Engineer: The target is a CdiI immunity protein domain-containing protein from Caproicibacter, possibly a single domain of it: MRTLSEKAYLSMFYVIDAYYSVHPTDSVGSLLSDLSPFIFKDSISADPAAYDDFCDCFAKTAKGREVDDVDVGYQAAKSFLQFYNDEFGFELENLIRDFSYEDYKKAYHSLK

The starting design is a 78-residue minibinder: NEREEKIIKLTEKFLEAVKDAKEFIKTGPKADFKERQIKFRPVRYYYWLIERISKGENKELIEELKEQLKEVQKLRYQ

Folding the sequences together gives this model.
Amino acid sequence: MRTLSEKAYLSMFYVIDAYYSVHPTDSVGSLLSDLSPFIFKDSISADPAAYDDFCDCFAKTAKGREVDDVDVGYQAAKSFLQFYNDEFGFELENLIRDFSYEDYKKAYHSLK
Amino acid sequence: NEREEKIIKLTEKFLEAVKDAKEFIKTGPKADFKERQIKFRPVRYYYWLIERISKGENKELIEELKEQLKEVQKLRYQ
């Protein structure tokens, strides 16, 4: 069905999407437009580089192991957001601060 | 109506962003994915906003804009 990295990625996407519904800034909206799994059938992210970058963060966090661990997924998501904040000029400081571990767990455990 | 007027204005911004992205590809460095990501961001963002505001309506417009987005995205990865 889904790989561990896809599950971790989609969990991050849904938490960010929920955040945007409350805090609809251009920066978070622009991020979501790159991440969206709903624009193209053949790519989990609308910008294919975004999922590749997330997978790099996931692999580093998991230390190269395949780990079904929500905490690994959560930390990978925070690392990815920090990387995008630092490298691509997305203004994500508030999103990163408020990136809910509890919401992430709920999304992660609802995905198969 | 106000939603349709907003979609029209966002479509104009989308088309302008497409022109800007295509011009950047002609004049900019081809191997710099970071500069291309930043330059292409408005194209994806305006498309995403239009689709989100449309709420399942305007399917012919959405499909046309999606094809233009695909074209620009292919150019980014050349």

Where do they meet?

Analyst: The binder's second and third helices cover target helices and loops bearing acidic residues, including Asp34, Asp47 and Glu87, and aromatics such as Tyr20, Phe40 and Phe88. All structures and outcomes here come from computer prediction, not measurement.

Engineer: What do K34R and W48F in helix 2 do, together with R76N in helix 3?

Analyst: Predicted affinity is about unchanged. Arg34 still lies against the target's Phe88 but loses the bonds to Glu87. Phe48 covers the same patch as tryptophan, and Asn76 gives up a salt bridge to Asp47. New polar contacts elsewhere may compensate. The starting design remains the working design.

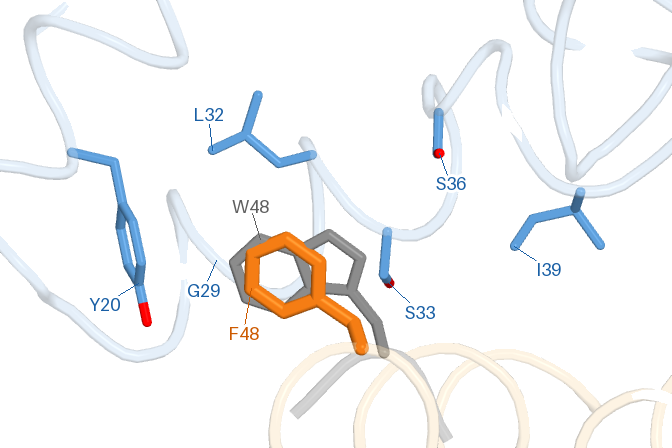
W48F beside target Tyr20, Gly29, Leu32 and Ser33, with the old side chain gray, the new one orange and target residues blue. Only one of the repeated predictions is pictured each time, with dashes for its possible hydrogen bonds; the text counts only contacts that most of the models share.

Engineer: And Y45F alone, in helix 2?

Analyst: It is predicted to be tolerated, without gain, and is not kept. The ring still rests on the target's Asp26, Gly29 and Ser30, so the lost hydrogen bond to Asp26 seems dispensable.

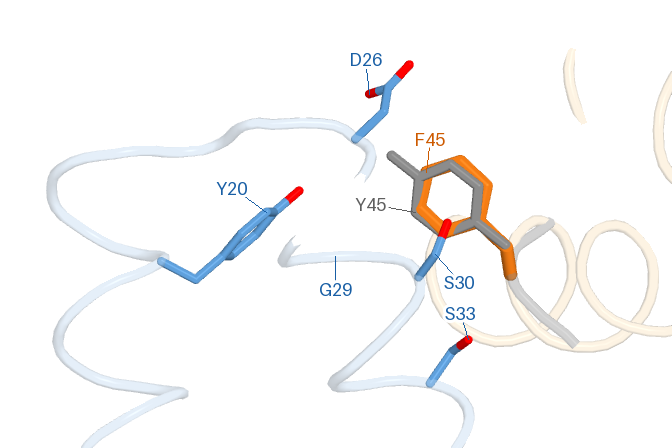
Y45F with target Asp26, Gly29 and Ser30.

Engineer: What about K34T, R44N and Y45T, all in helix 2?

Analyst: Predicted affinity is far lower, with no reliable placement on the target. These short side chains probably cannot replace Lys34's salt bridge to Glu87, Arg44's to Asp34 and Asp47, or Tyr45's ring. Their individual costs are unknown.

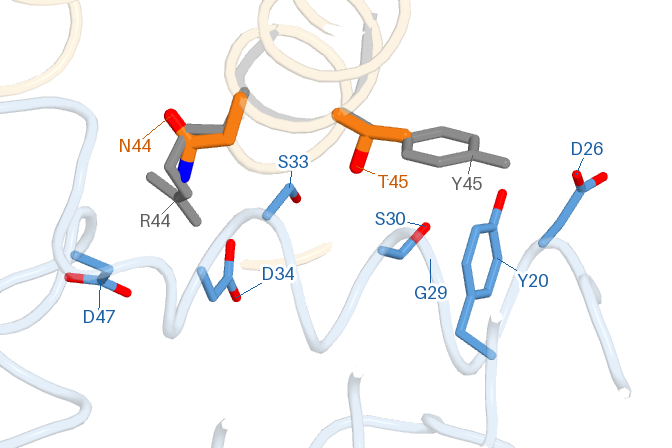
Y45T and R44N overlaid on the earlier pose, near target Asp26, Asp34 and Asp47.

Engineer: How do R41I, R44F and R52Y fare along that helix?

Analyst: They are predicted to be severely damaging, and the binding mode becomes uncertain. Arg41 normally hydrogen-bonds to the target's Phe88 backbone, Arg52 pairs with Asp17, and Arg44 with Asp34 and Asp47. Uncharged replacements plausibly suit this acidic surface poorly.

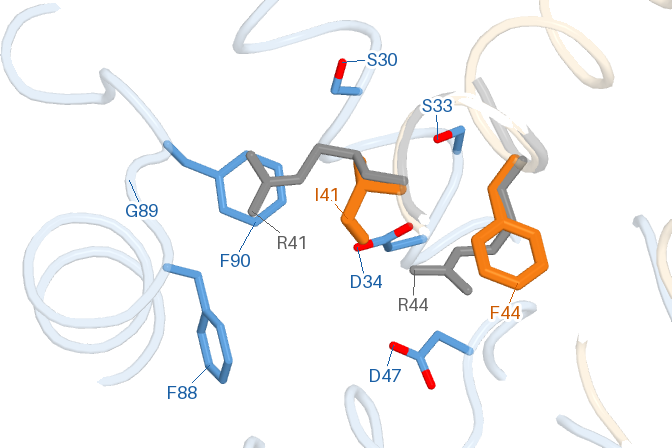
R44F and R41I overlaid on the earlier pose, near target Asp34, Asp47 and Phe88.

Engineer: Still in helix 2, K34P, R44A and E51L?

Analyst: Predicted affinity falls sharply, leaving no trustworthy complex. Glu51 only grazes the target's Ile39, so likelier causes are the missing charges at 34 and 44, or proline distorting the helix.

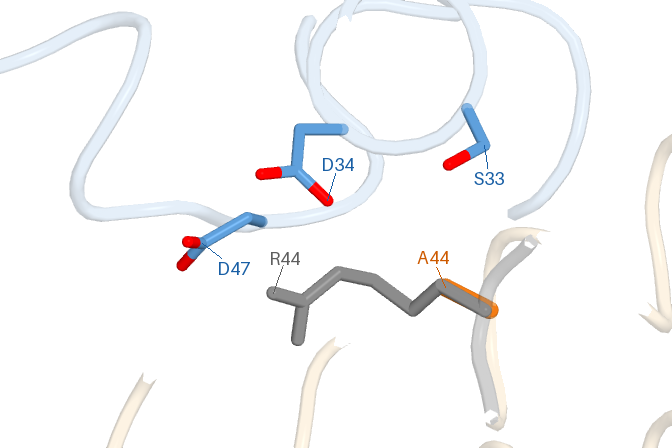
R44A overlaid on the earlier pose, near target Ser33, Asp34 and Asp47.

Engineer: What follows from R41K and R44N, with Q73F in helix 3?

Analyst: A large drop in predicted affinity, and no dependable docking. Lysine keeps the charge at 41, but Asn44 cannot form salt bridges, and phenylalanine cannot reproduce Gln73's hydrogen bond to the target's Ala46 backbone. Any of these could contribute.

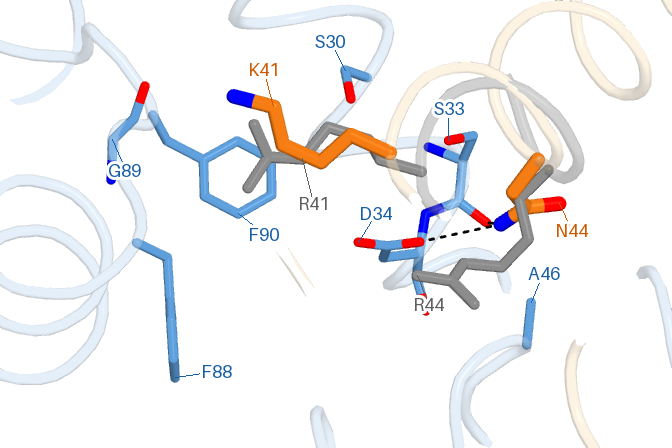
R44N and R41K with target Asp34, Ala46 and Phe88.

Engineer: And Q37A and Y45F, with K66R in helix 3?

Analyst: Predicted affinity is higher, and this becomes the working design. Ala37 loses glutamine's contacts with the target's Asp34 and Phe88, Phe45 keeps its packing, and Arg66 trades a hydrogen bond to Ile39's backbone for light contact with Ile39 and Phe40. These contacts don't explain the gain. Y45F alone is neutral, which points to the other replacements or the combination.

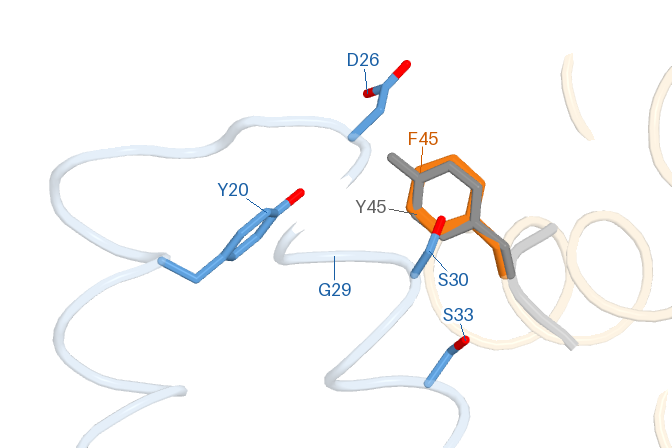
Y45F with target Tyr20, Asp26, Gly29 and Ser30.

Engineer: What does K34I do to that design?

Analyst: By itself it is predicted to be severely damaging, and the complex is no longer well defined. Lys34 pairs with the target's Glu87 and lies against Phe88. Since the Arg34 variant holds up without that salt bridge, length or positive charge may matter more than the particular bond.

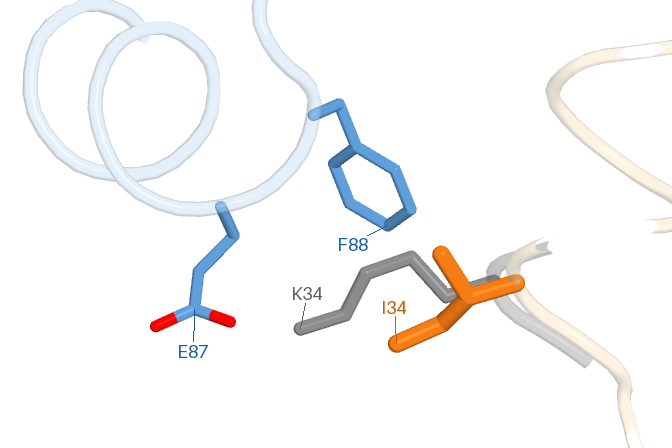
K34I overlaid on the earlier pose, near target Glu87 and Phe88.

Engineer: How about K9A in helix 1, with R44K and F45L?

Analyst: Predicted affinity is much lower, without a convincing arrangement. Lys9 has no lasting target contact to lose. Lysine at 44 may not span Asp34 and Asp47 as arginine's broad guanidinium group does, or leucine may cover Gly29 less well than a flat ring.

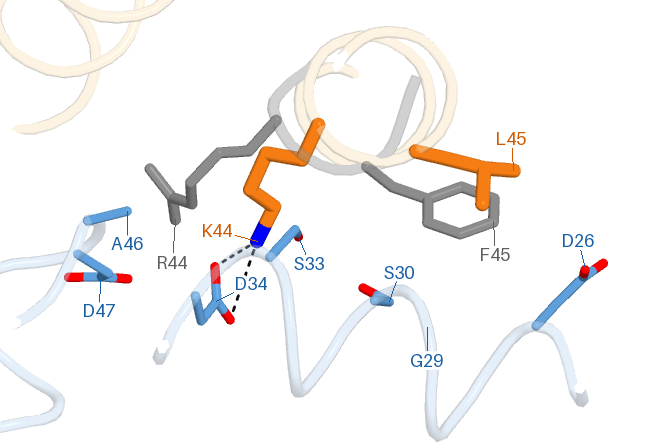
R44K and F45L with target Gly29, Ser30, Asp34 and Asp47.

Engineer: And R44N and F45H, with L69M in helix 3?

Analyst: The set is predicted to be heavily damaging, with the binder's position unresolved. It removes Arg44's charge, makes the ring at 45 smaller and more polar, and alters Leu69, which rests on the target's Phe40. The lost salt bridges are my main suspect.

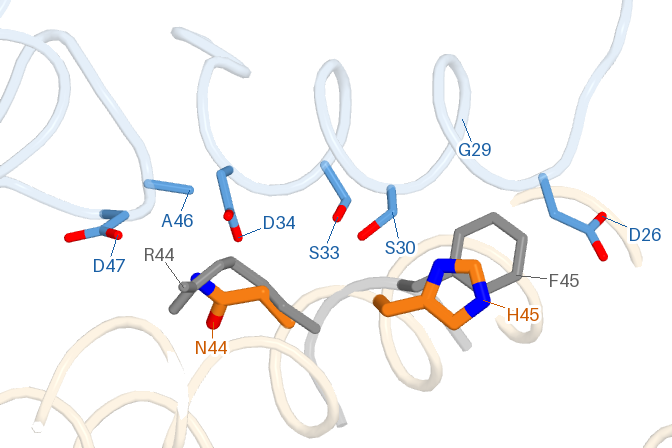
R44N and F45H with target Asp26, Gly29, Asp34 and Asp47.

Engineer: What about R76Q alone, in helix 3?

Analyst: It is predicted to be advantageous and joins the working design. Arg76's salt bridge to the target's Asp47 gives way to a faint contact, while the binder's Ala37 settles against Phe88. Arg44 already pairs with Asp47, so the charge at 76 may be redundant.

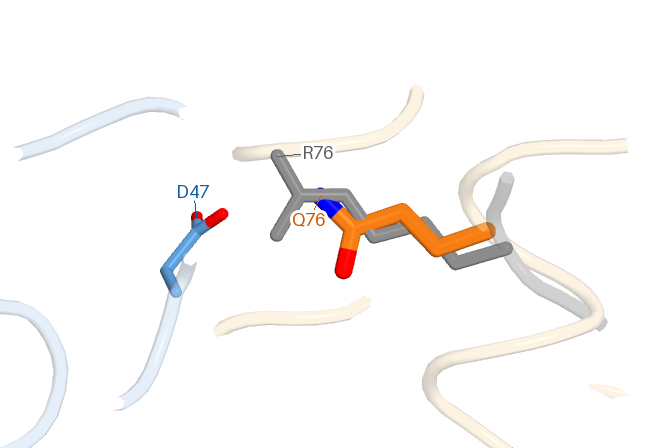
R76Q with target Asp47.

Engineer: And F33H, in helix 2?

Analyst: Predicted affinity rises, so His33 is carried forward. Phenylalanine makes no steady target contact here, and histidine only brushes Ala49, too little to explain the improvement.

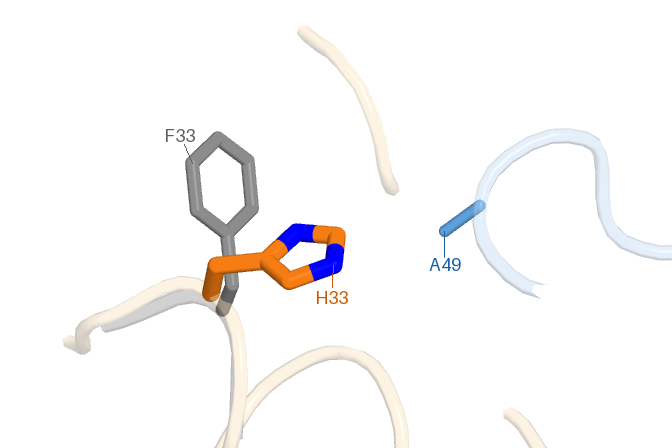
F33H with target Ala49.

Engineer: What happens with A37M, R44E and R66H?

Analyst: Predicted affinity is far lower, and no credible complex emerges. Glu44 would put a negative charge beside the target's Asp34 and Asp47, so repulsion is likely. Added bulk near Phe88 at 37, or losing Arg66's packing on Ile39, could also count.

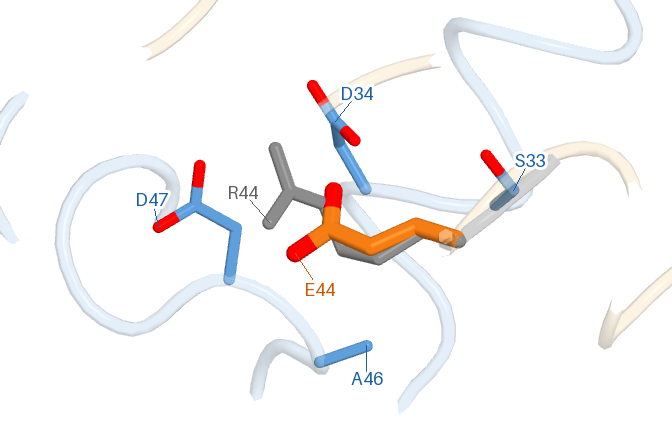
R44E overlaid on the earlier pose, near target Asp34 and Asp47.

Engineer: Does K70S, in helix 3, change anything?

Analyst: Predicted affinity stays about level, and the working design keeps lysine. Serine also touches the target's Phe40, suggesting that lysine's charge and length add little.

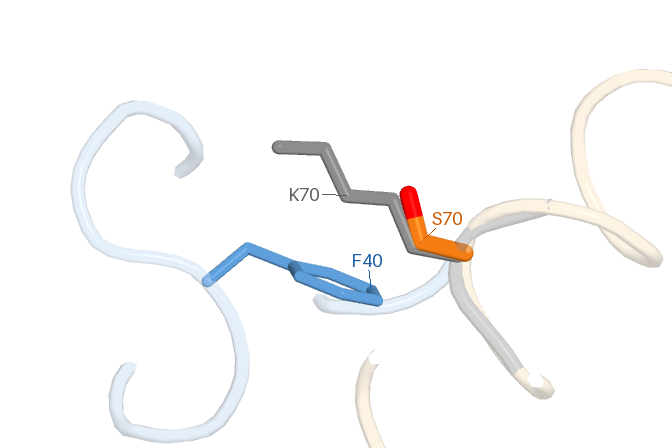
K70S with target Phe40.

Engineer: And R3E in helix 1, with K70Y and V72T in helix 3?

Analyst: Together they are predicted to be advantageous, and all enter the working design. Positions 3 and 72 make no steady target contact before or after. Tyr70 may offer the target's Phe40 a broader packing surface than lysine, though no variant isolates that effect.

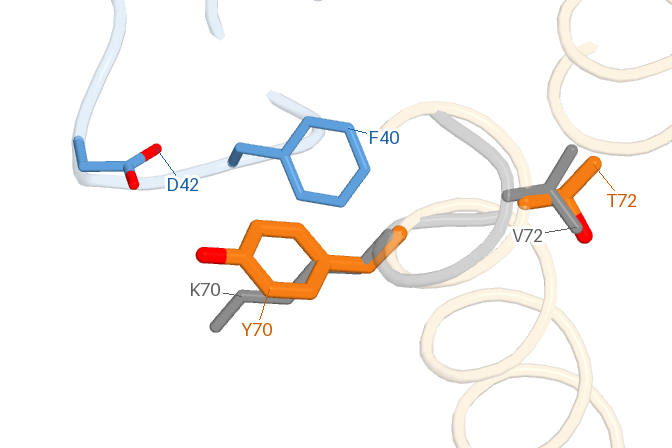
K70Y and V72T with target Phe40 and Asp42.

Engineer: What about Y47F and W48V in helix 2, with Q76R?

Analyst: They are predicted to be very damaging, leaving the fit uncertain. Valine probably cannot fill Trp48's place against the target's Tyr20, Gly29, Leu32 and Ser33. Tyr47, which lies against Ile39, also loses its hydroxyl, and Q76R undoes an earlier gain.

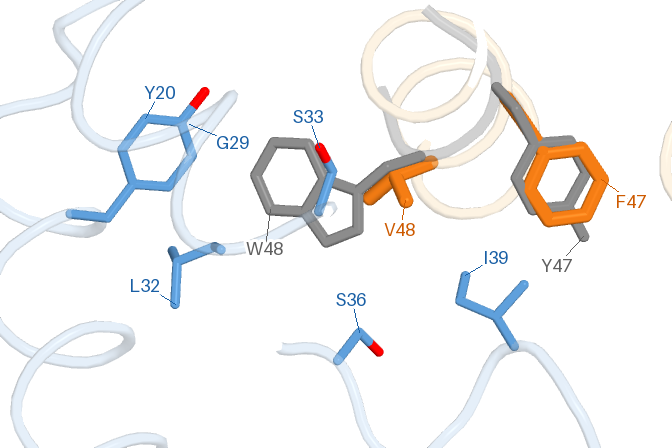
W48V and Y47F with target Tyr20, Leu32, Ser33 and Ile39.

Engineer: Which design comes out best overall?

Analyst: The one carrying R3E, F33H, Q37A, Y45F, K66R, K70Y, V72T and R76Q. Its interface is confidently modelled, and its predicted affinity is far higher than the starting design's: NEEEEKIIKLTEKFLEAVKDAKEFIKTGPKADHKERAIKFRPVRFYYWLIERISKGENKELIEELREQLYETQKLQYQ

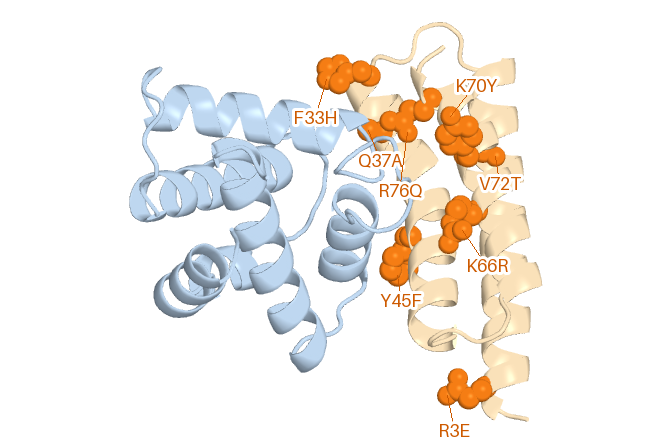
The whole final complex, with the target pale blue, the binder pale orange and side chains that differ from the start as orange spheres.

Engineer: So what does this target want from a binder?

Analyst: The predictions favor positive charge at particular places on helix 2: a long basic side chain at 34, by the target's Glu87 and Phe88, and arginine at 44, between Asp34 and Asp47. Every variant replacing Arg44 fares much worse, though each carries other replacements too. Arg41 and Arg52 also engage the target, but are never changed alone.

They also favor aromatic rings at 45 and 48, over the target helix around Gly29, with no hydroxyl needed at 45. On helix 3, Arg66, Leu69 and Tyr70 gather around the target's Phe40, Gln73 and Tyr77 hydrogen-bond near Asp47, and neutral glutamine beats arginine at 76. The predictions argue against short or branched side chains at 34, any departure from arginine at 44, and giving up the rings at 45 and 48.